The target is catenin alpha-2.

Target sequence: MDVFKDQWEKQVRVLTEAVDDITSVDDFLSVSENHILEDVNKCVIALQEGDVDTLDRTAGAIRGRAARVIHIINAEMENYEAGVYTEKVLEATKLLSETGNHGY

Starting binder sequence: MKKEKTKEERRKERIKIIKKIMELIKELIKLAEEIGPNSEKINGDLSILKALLVVLEFYAKILES

Predicted complex (target, then binder):
Amino acid sequence: MDVFKDQWEKQVRVLTEAVDDITSVDDFLSVSENHILEDVNKCVIALQEGDVDTLDRTAGAIRGRAARVIHIINAEMENYEAGVYTEKVLEATKLLSETGNHGY
Amino acid sequence: MKKEKTKEERRKERIKIIKKIMELIKELIKLAEEIGPNSEKINGDLSILKALLVVLEFYAKILES
Repeated sequence: MDVFKDQWEKQVRVLTEAVDDITSVDDFLSVSENHILEDVNKCVIALQEGDVDTLDRTAGAIRGRAARVIHIINAEMENYEAGVYTEKVLEATKLLSETGNHGY
Repeated sequence: MKKEKTKEERRKERIKIIKKIMELIKELIKLAEEIGPNSEKINGDLSILKALLVVLEFYAKILES
């Protein structure tokens, strides 16, 4: 089962691209919008069909994407002066950490 | 050989993408609230979606300033 190696290589690639430059953030946001749009459409269809399993799985994928978008934007805050807006972003990131409750 | 865009055009495009994502997240929150009375999974999903919305809102304010 080589799925683990594929997942690892994808994660390494995502991290490497996120470090490259500012234009990689724009690409990430555009890709994220497209995936979220697809997931919204899947949720609407799953609701219409009563497909609870697809709805649950799609909601989980959206949560994972949301966490990654939050993480990337939080990293971008280092490029801006600390202030009220960056504090609000940090506060929202703290809420995500509480929800995830890291045991590791 | 990249096409050159002004910094203002890049910033405006990023703001536009962020606001599109915000609209999608608001739709998801509304759907989740209509589906679920307070289930544990839906509450977790709502919490993360609302956090994302706050992050996007204030990031857009940073970009607009």

All structures and binding effects here are computational, judged from predicted models of the interface rather than measured.

## Variant 1: position 2

The first change was K to Y at position 2, a binder loop residue with no steady target contact. The modelled interaction got weaker, and the starting design remained the parent. The variant could not be placed confidently on the target, which the contacts do not explain.

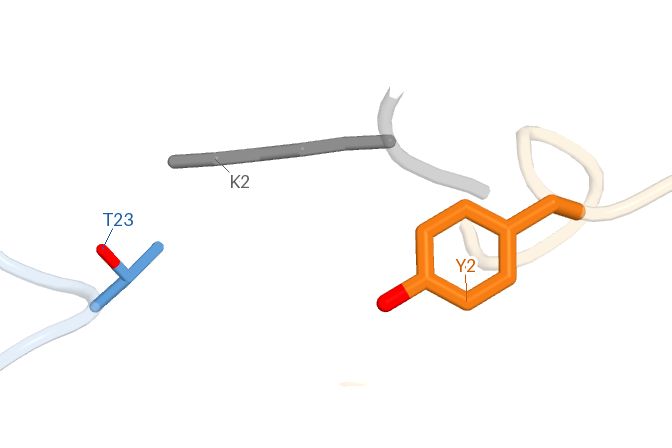
K to Y at position 2 near target T23, overlaid on the parent's pose, with the old side chain gray, the new one orange and target residues blue. Each close-up shows one of several predicted models, with close polar atoms joined by dashes; the text counts only contacts that most of the models share.

## Variant 2: positions 49 and 59

Two changes came in helix 2: L to Y at position 49 and Y to F at position 59. L49 had grazed target I62, while Y59 lay against target I73, M77 and Y80. This variant was expected to be a much weaker binder and was dropped. No reliable pose emerged; added bulk at 49 or the missing hydroxyl at 59 could have been responsible.

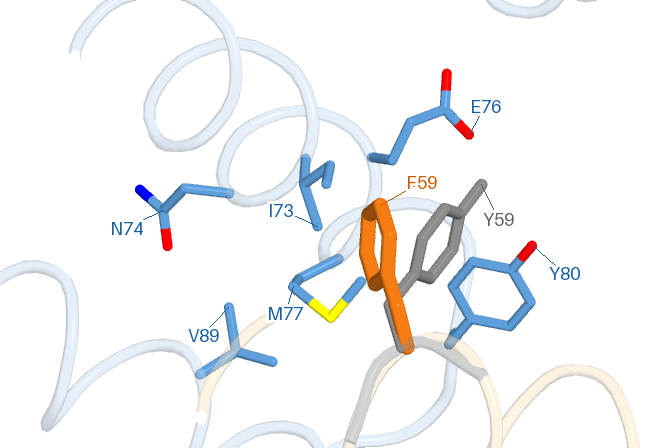
Y to F at position 59, overlaid on the parent's pose, near target I73, M77 and Y80.

## Variant 3: positions 41 and 52

Next came K to S at position 41, which had formed a salt bridge with target D56, and L to R at position 52, which had touched target A66, V69 and I70. The modelled interaction weakened sharply, so neither was kept. The pose was uncertain, but losing an ion pair while putting a charge on a nonpolar patch was a plausible cause.

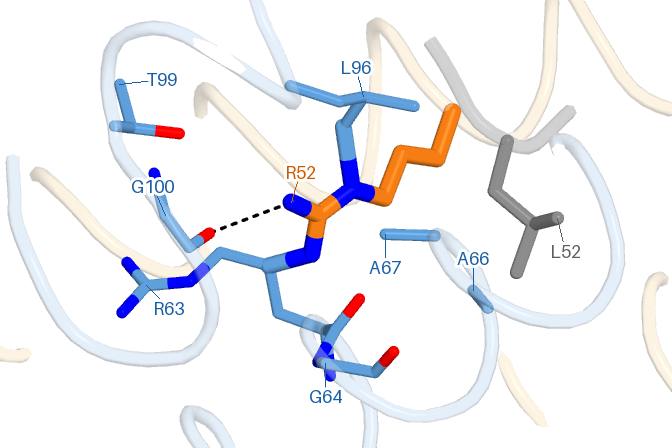
L to R at position 52, with target R63, A66, A67 and L96.

## Variant 4: positions 24, 41 and 59

This variant combined L to M at position 24, K to Y at position 41 and Y to L at position 59. L24 in helix 1 had rested on target I36, L37 and V40; the other two still had their starting contacts. It was expected to bind far more weakly and was discarded. With three contact sites altered and no dependable pose, no single cause stood out.

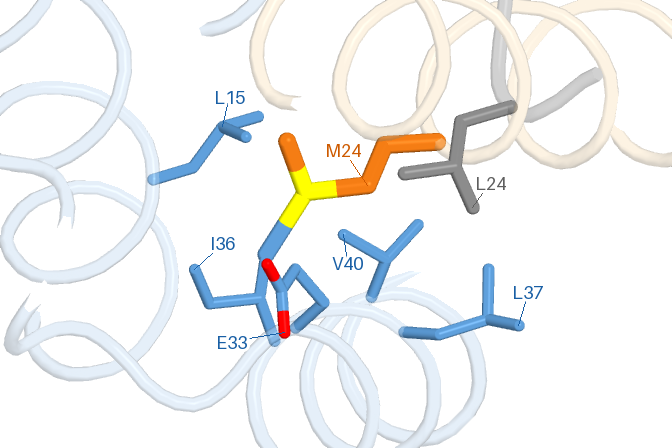
L to M at position 24, with target I36, L37 and V40.

## Variant 5: positions 33, 52 and 58

The changes were E to D at position 33, L to A at position 52 and F to N at position 58. Binder E33 had no steady partner, L52 covered the target's A66, V69 and I70, and F58 leaned on target Y85 and K88. The modelled interaction got stronger, making this the parent.

Binder D33 still made no steady contact, A52 touched only target I70, and N58 only target K88. Elsewhere, binder I42 reached target L55 and D56, and binder D45 hydrogen-bonded to the target's G60 backbone, although some nonpolar contacts disappeared. Smaller side chains may have let helix 2 settle differently, but no change was tested alone.

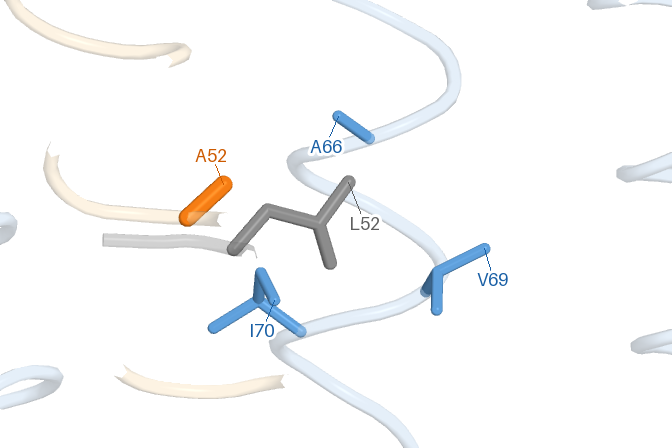
L to A at position 52, with target A66, V69 and I70.

## Variant 6: position 37

P to V at position 37 replaced a residue in the loop between the binder's helices that had no steady target contact. The modelled interaction was essentially unchanged, and the parent stayed. V37 reached target L55, but this peripheral contact apparently added little.

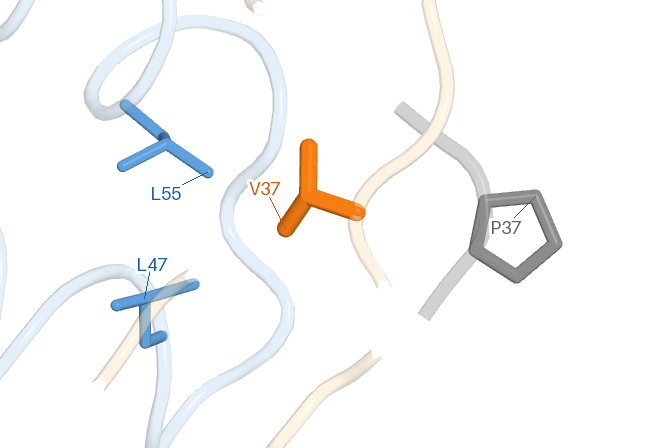
P to V at position 37, with target L47 and L55.

## Variant 7: positions 24, 35 and 41

Here the changes were L to A at position 24, I to V at position 35 and K to E at position 41. L24 had contacted target I36, L37 and V40, I35 target L47, and K41, only lightly, target D56. The result was expected to be a weaker binder and was set aside. V35 kept its contact, but A24 reached only target L37, and E41 put a negative charge beside target D56. Lost packing and repulsion probably both contributed.

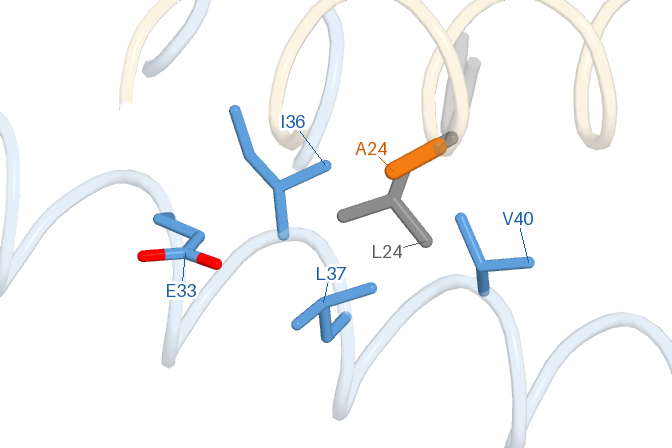
L to A at position 24, with target I36, L37 and V40.

## Variant 8: positions 18 and 45

I to M at position 18 was paired with D to A at position 45. I18 had touched target L29; D45 had made a salt bridge with target R63 and a hydrogen bond to the target's G60 backbone. The modelled interaction got weaker, and the pair was dropped. M18 retained its contact, whereas A45 merely brushed target A59, making the lost carboxylate the likelier cause.

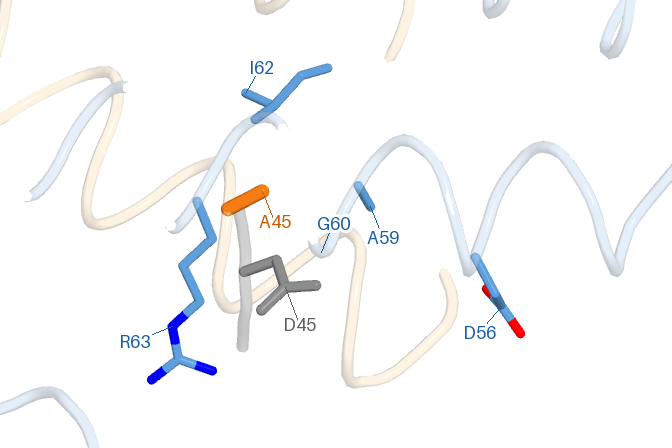
D to A at position 45, with target A59, G60 and R63.

## Variant 9: position 48

I to L at position 48 altered a helix 2 residue lying against target R63 and L96. This variant was expected to be a weaker binder, so isoleucine stayed. Leucine kept both partners, but neighbouring binder L49 lost target R63. Moving the side chain's branch point may have disturbed the local fit.

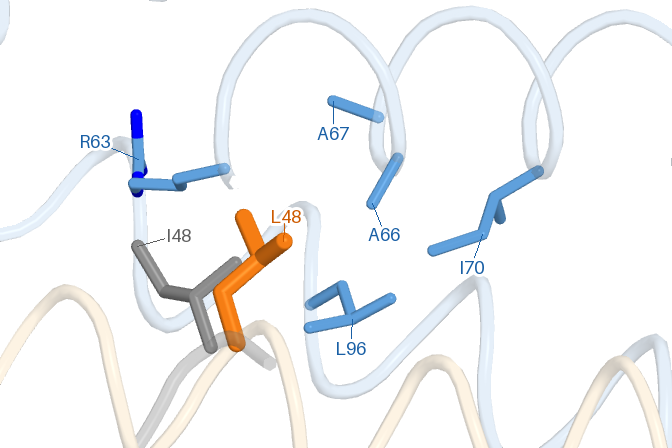
I to L at position 48, with target R63 and L96.

## Variant 10: positions 42 and 52

The changes were I to R at position 42, which had touched target L55 and D56, and A to Y at position 52, which had touched only target I70. The modelled interaction strengthened, and both were carried forward.

R42 formed a salt bridge with target D56, while Y52 spread across target A66, A67, I70 and L96, and binder I48 lost that L96 contact. Arginine complements the acid, and small alanines can leave room for a ring, so either change or both could have helped.

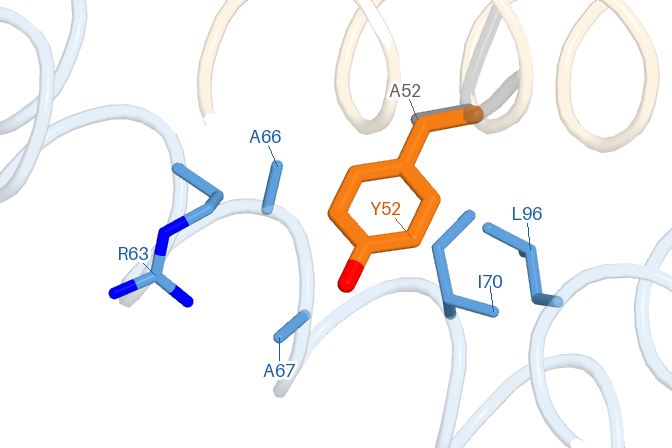
A to Y at position 52, with target A66, A67, I70 and L96.

## Variant 11: position 35

I to L at position 35 changed a residue near the end of helix 1 that rested on target L47 and L55. Predicted binding was about the same, and the change was not kept. Leucine held both contacts, suggesting that this patch accepted either shape.

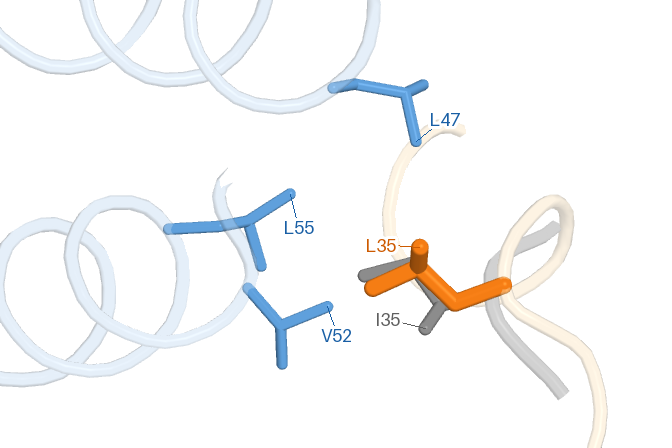
I to L at position 35, with target L47, V52 and L55.

## Variant 12: positions 17, 41 and 58

This variant carried I to N at position 17, K to F at position 41 and N to I at position 58. I17 had contacted target L29 and S30, K41 had skimmed target D56 and G60, and N58 had touched target K88. It was expected to be a far weaker binder and was rejected. No trustworthy pose was found. Losing nonpolar packing at 17, or placing greasy groups beside charged target residues, might have mattered.

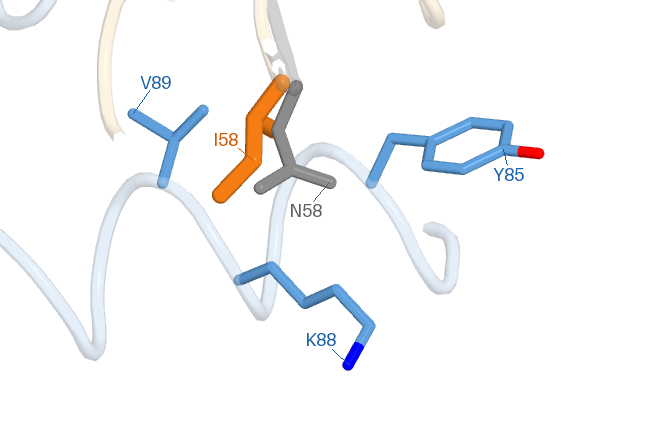
N to I at position 58, overlaid on the parent's pose, near target Y85, K88 and V89.

## Variant 13: positions 35, 49 and 52

I to L at position 35 returned, with L to A at position 49 and Y to L at position 52. I35 had touched target L47 and L55, L49 target I62 and R63, and Y52 target A66, A67, I70 and L96. The modelled interaction got weaker, leaving the parent in place.

A49 had no steady contact, and binder L52 gained target V69 but lost target A67 and L96. Since the change at 35 had been neutral alone, reduced packing at 49 or 52 was the likelier cause.

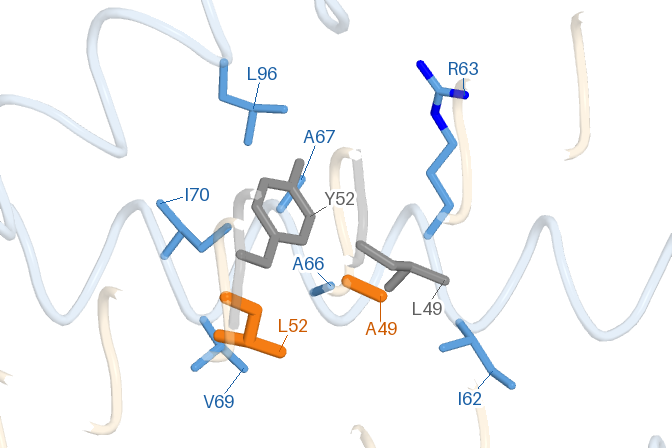
Y to L at position 52 and L to A at position 49, with target I62, R63, A66, I70 and L96.

## Variant 14: position 55

V to T at position 55 changed a helix 2 residue that sat against target I70 and T93. The variant was expected to be a stronger binder and became the parent. T55 kept target I70 and traded T93 for V89, while binder I48 reached target N101. Threonine retains valine's branched shape while adding a hydroxyl, which may have suited this partly polar site, though no new hydrogen bond appeared.

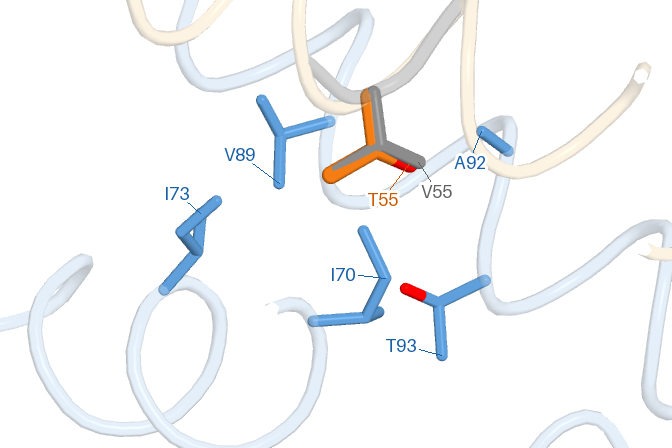
V to T at position 55, with target I70, V89 and T93.

## Variant 15: positions 20, 59 and 61

The changes were K to R at position 20, Y to F at position 59 and K to E at position 61. K20 had touched target E33, and K61 target Y85. Y59 had contacted target I73, M77 and Y80, hydrogen-bonding to the last. The modelled interaction became much weaker, and none was kept.

R20 gained a salt bridge with target E33, but F59 lost target Y80 and E61 had no steady partner. Loosening around the two target tyrosines probably outweighed the new ion pair.

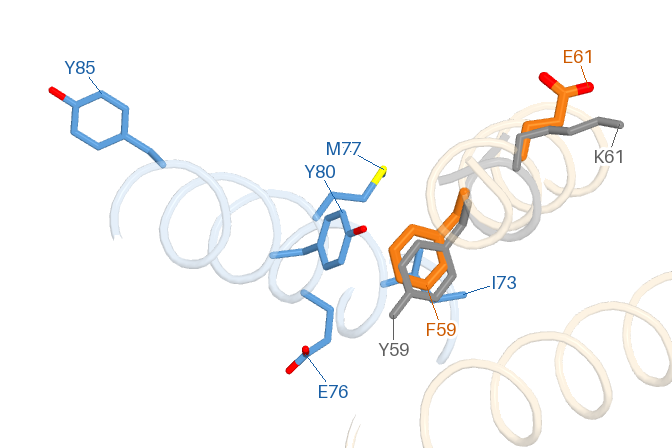
Y to F at position 59 and K to E at position 61, with target I73, M77, Y80 and Y85.

## Variant 16: position 14

R to K at position 14 changed a helix 1 residue that lay on target V25 and L29 and formed a salt bridge with target D26. Lysine was expected to make a much weaker binder, so arginine stayed. The salt bridge and L29 contact survived, but the V25 contact went, and binder Y59 and L63 both lost their packing against target Y80. Charge alone was apparently insufficient; arginine's longer, flat-ended side chain may have steadied this end of the interface.

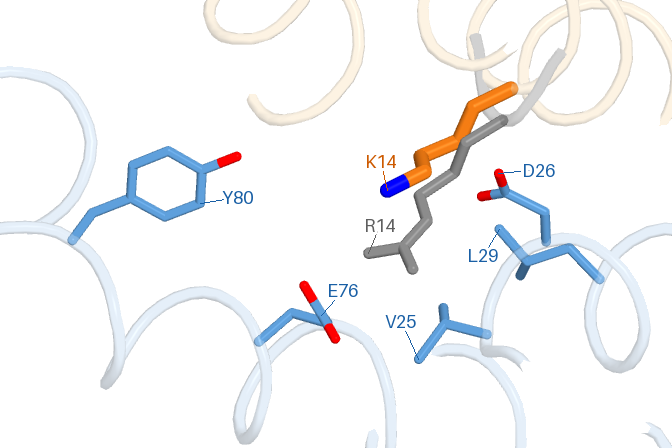
R to K at position 14, with target V25, D26, L29 and Y80.

## Variant 17: positions 28, 52 and 61

This variant combined L to W at position 28, Y to I at position 52 and K to Y at position 61. L28 had contacted target C43, A59 and I62, Y52 its patch around target A66, and K61 target Y85. The modelled interaction weakened greatly, and the variant was dropped.

W28 added hydrogen bonds to target T58 and the target's L55 backbone, I52 lost target A67, and Y61 kept its partner. Binder R42 and Y59 lost packing against target D56 and Y80, respectively. The bulky tryptophan may have displaced the binder, although it was not tested alone.

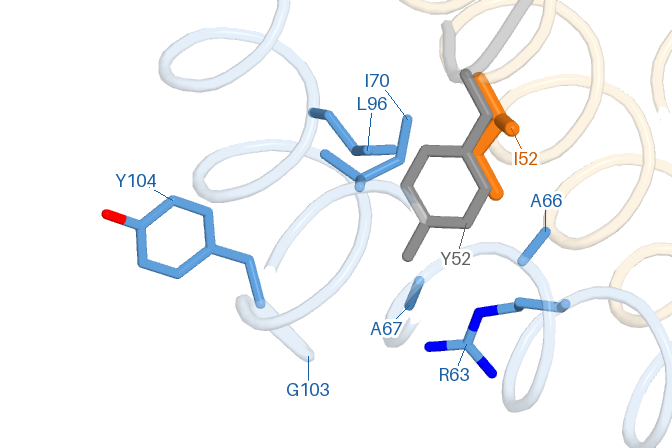
Y to I at position 52, with target A66, A67, I70 and L96.

## Variant 18: position 55

T to S at position 55 removed a methyl group from a residue touching target I70 and V89. The variant was expected to be a weaker binder, and threonine was retained. Serine hydrogen-bonded to the target's V89 backbone but no longer reached target I70. Taken with the valine result, this suggested that the site favored a hydroxyl and a methyl together.

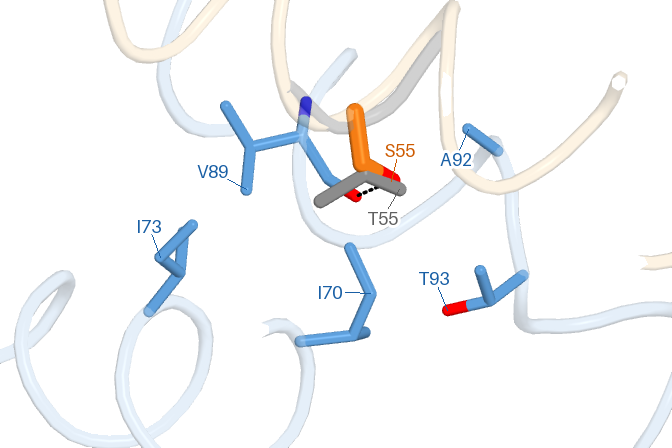
T to S at position 55, with target I70, V89 and T93.

## Variant 19: position 48

I to V at position 48 shortened a side chain contacting target R63 and N101. The modelled interaction barely changed, so the parent stood. Valine kept both partners and added target L96. It branches at the beta carbon like isoleucine, which may explain why it was tolerated where leucine, on an earlier parent, was not.

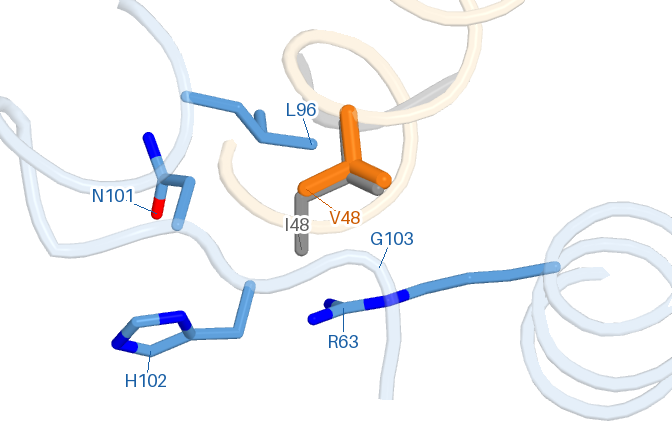
I to V at position 48, with target R63, L96 and N101.

## What the predictions favor

The best design was variant 14, with a confidently modelled interface and much stronger predicted binding than the start. It carried E to D at position 33, I to R at position 42, L to Y at position 52, V to T at position 55 and F to N at position 58.

Final binder sequence: MKKEKTKEERRKERIKIIKKIMELIKELIKLADEIGPNSEKRNGDLSILKAYLVTLENYAKILES

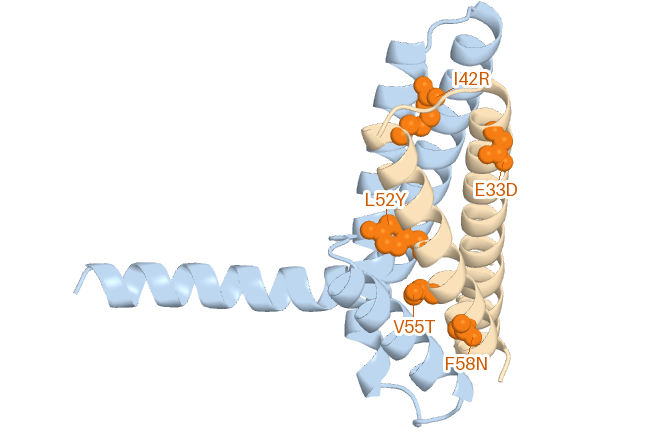
The final complex, with the target pale blue, the binder pale orange and side chains that differ from the start as orange spheres.

On binder helix 1, the predictions favored arginine at 14 against target V25, D26 and L29, followed by medium-sized nonpolar residues at 17, 18, 24, 28, 31 and 35, facing the target surface from L29 to L55. On helix 2, they favored R42 opposite target D56, D45 opposite target R63, a beta-branched residue at 48, leucine at 49, tyrosine at 52 and threonine at 55. Binder Y59, K61, I62 and L63 held the patch around target M77, Y80 and Y85. The evidence was cleanest at 14, 48 and 55, where changes were tested singly.

The predictions argued against lysine at 14, leucine at 48 and serine at 55. Less directly, they disfavored an acid beside target D56, alanine at 24, 45 or 49, tryptophan at 28, arginine at 52 and any tested replacement of binder K41 or Y59. A new salt bridge or hydrogen bond did not improve predicted binding in variants 15, 17 and 18, where existing packing was lost along the way.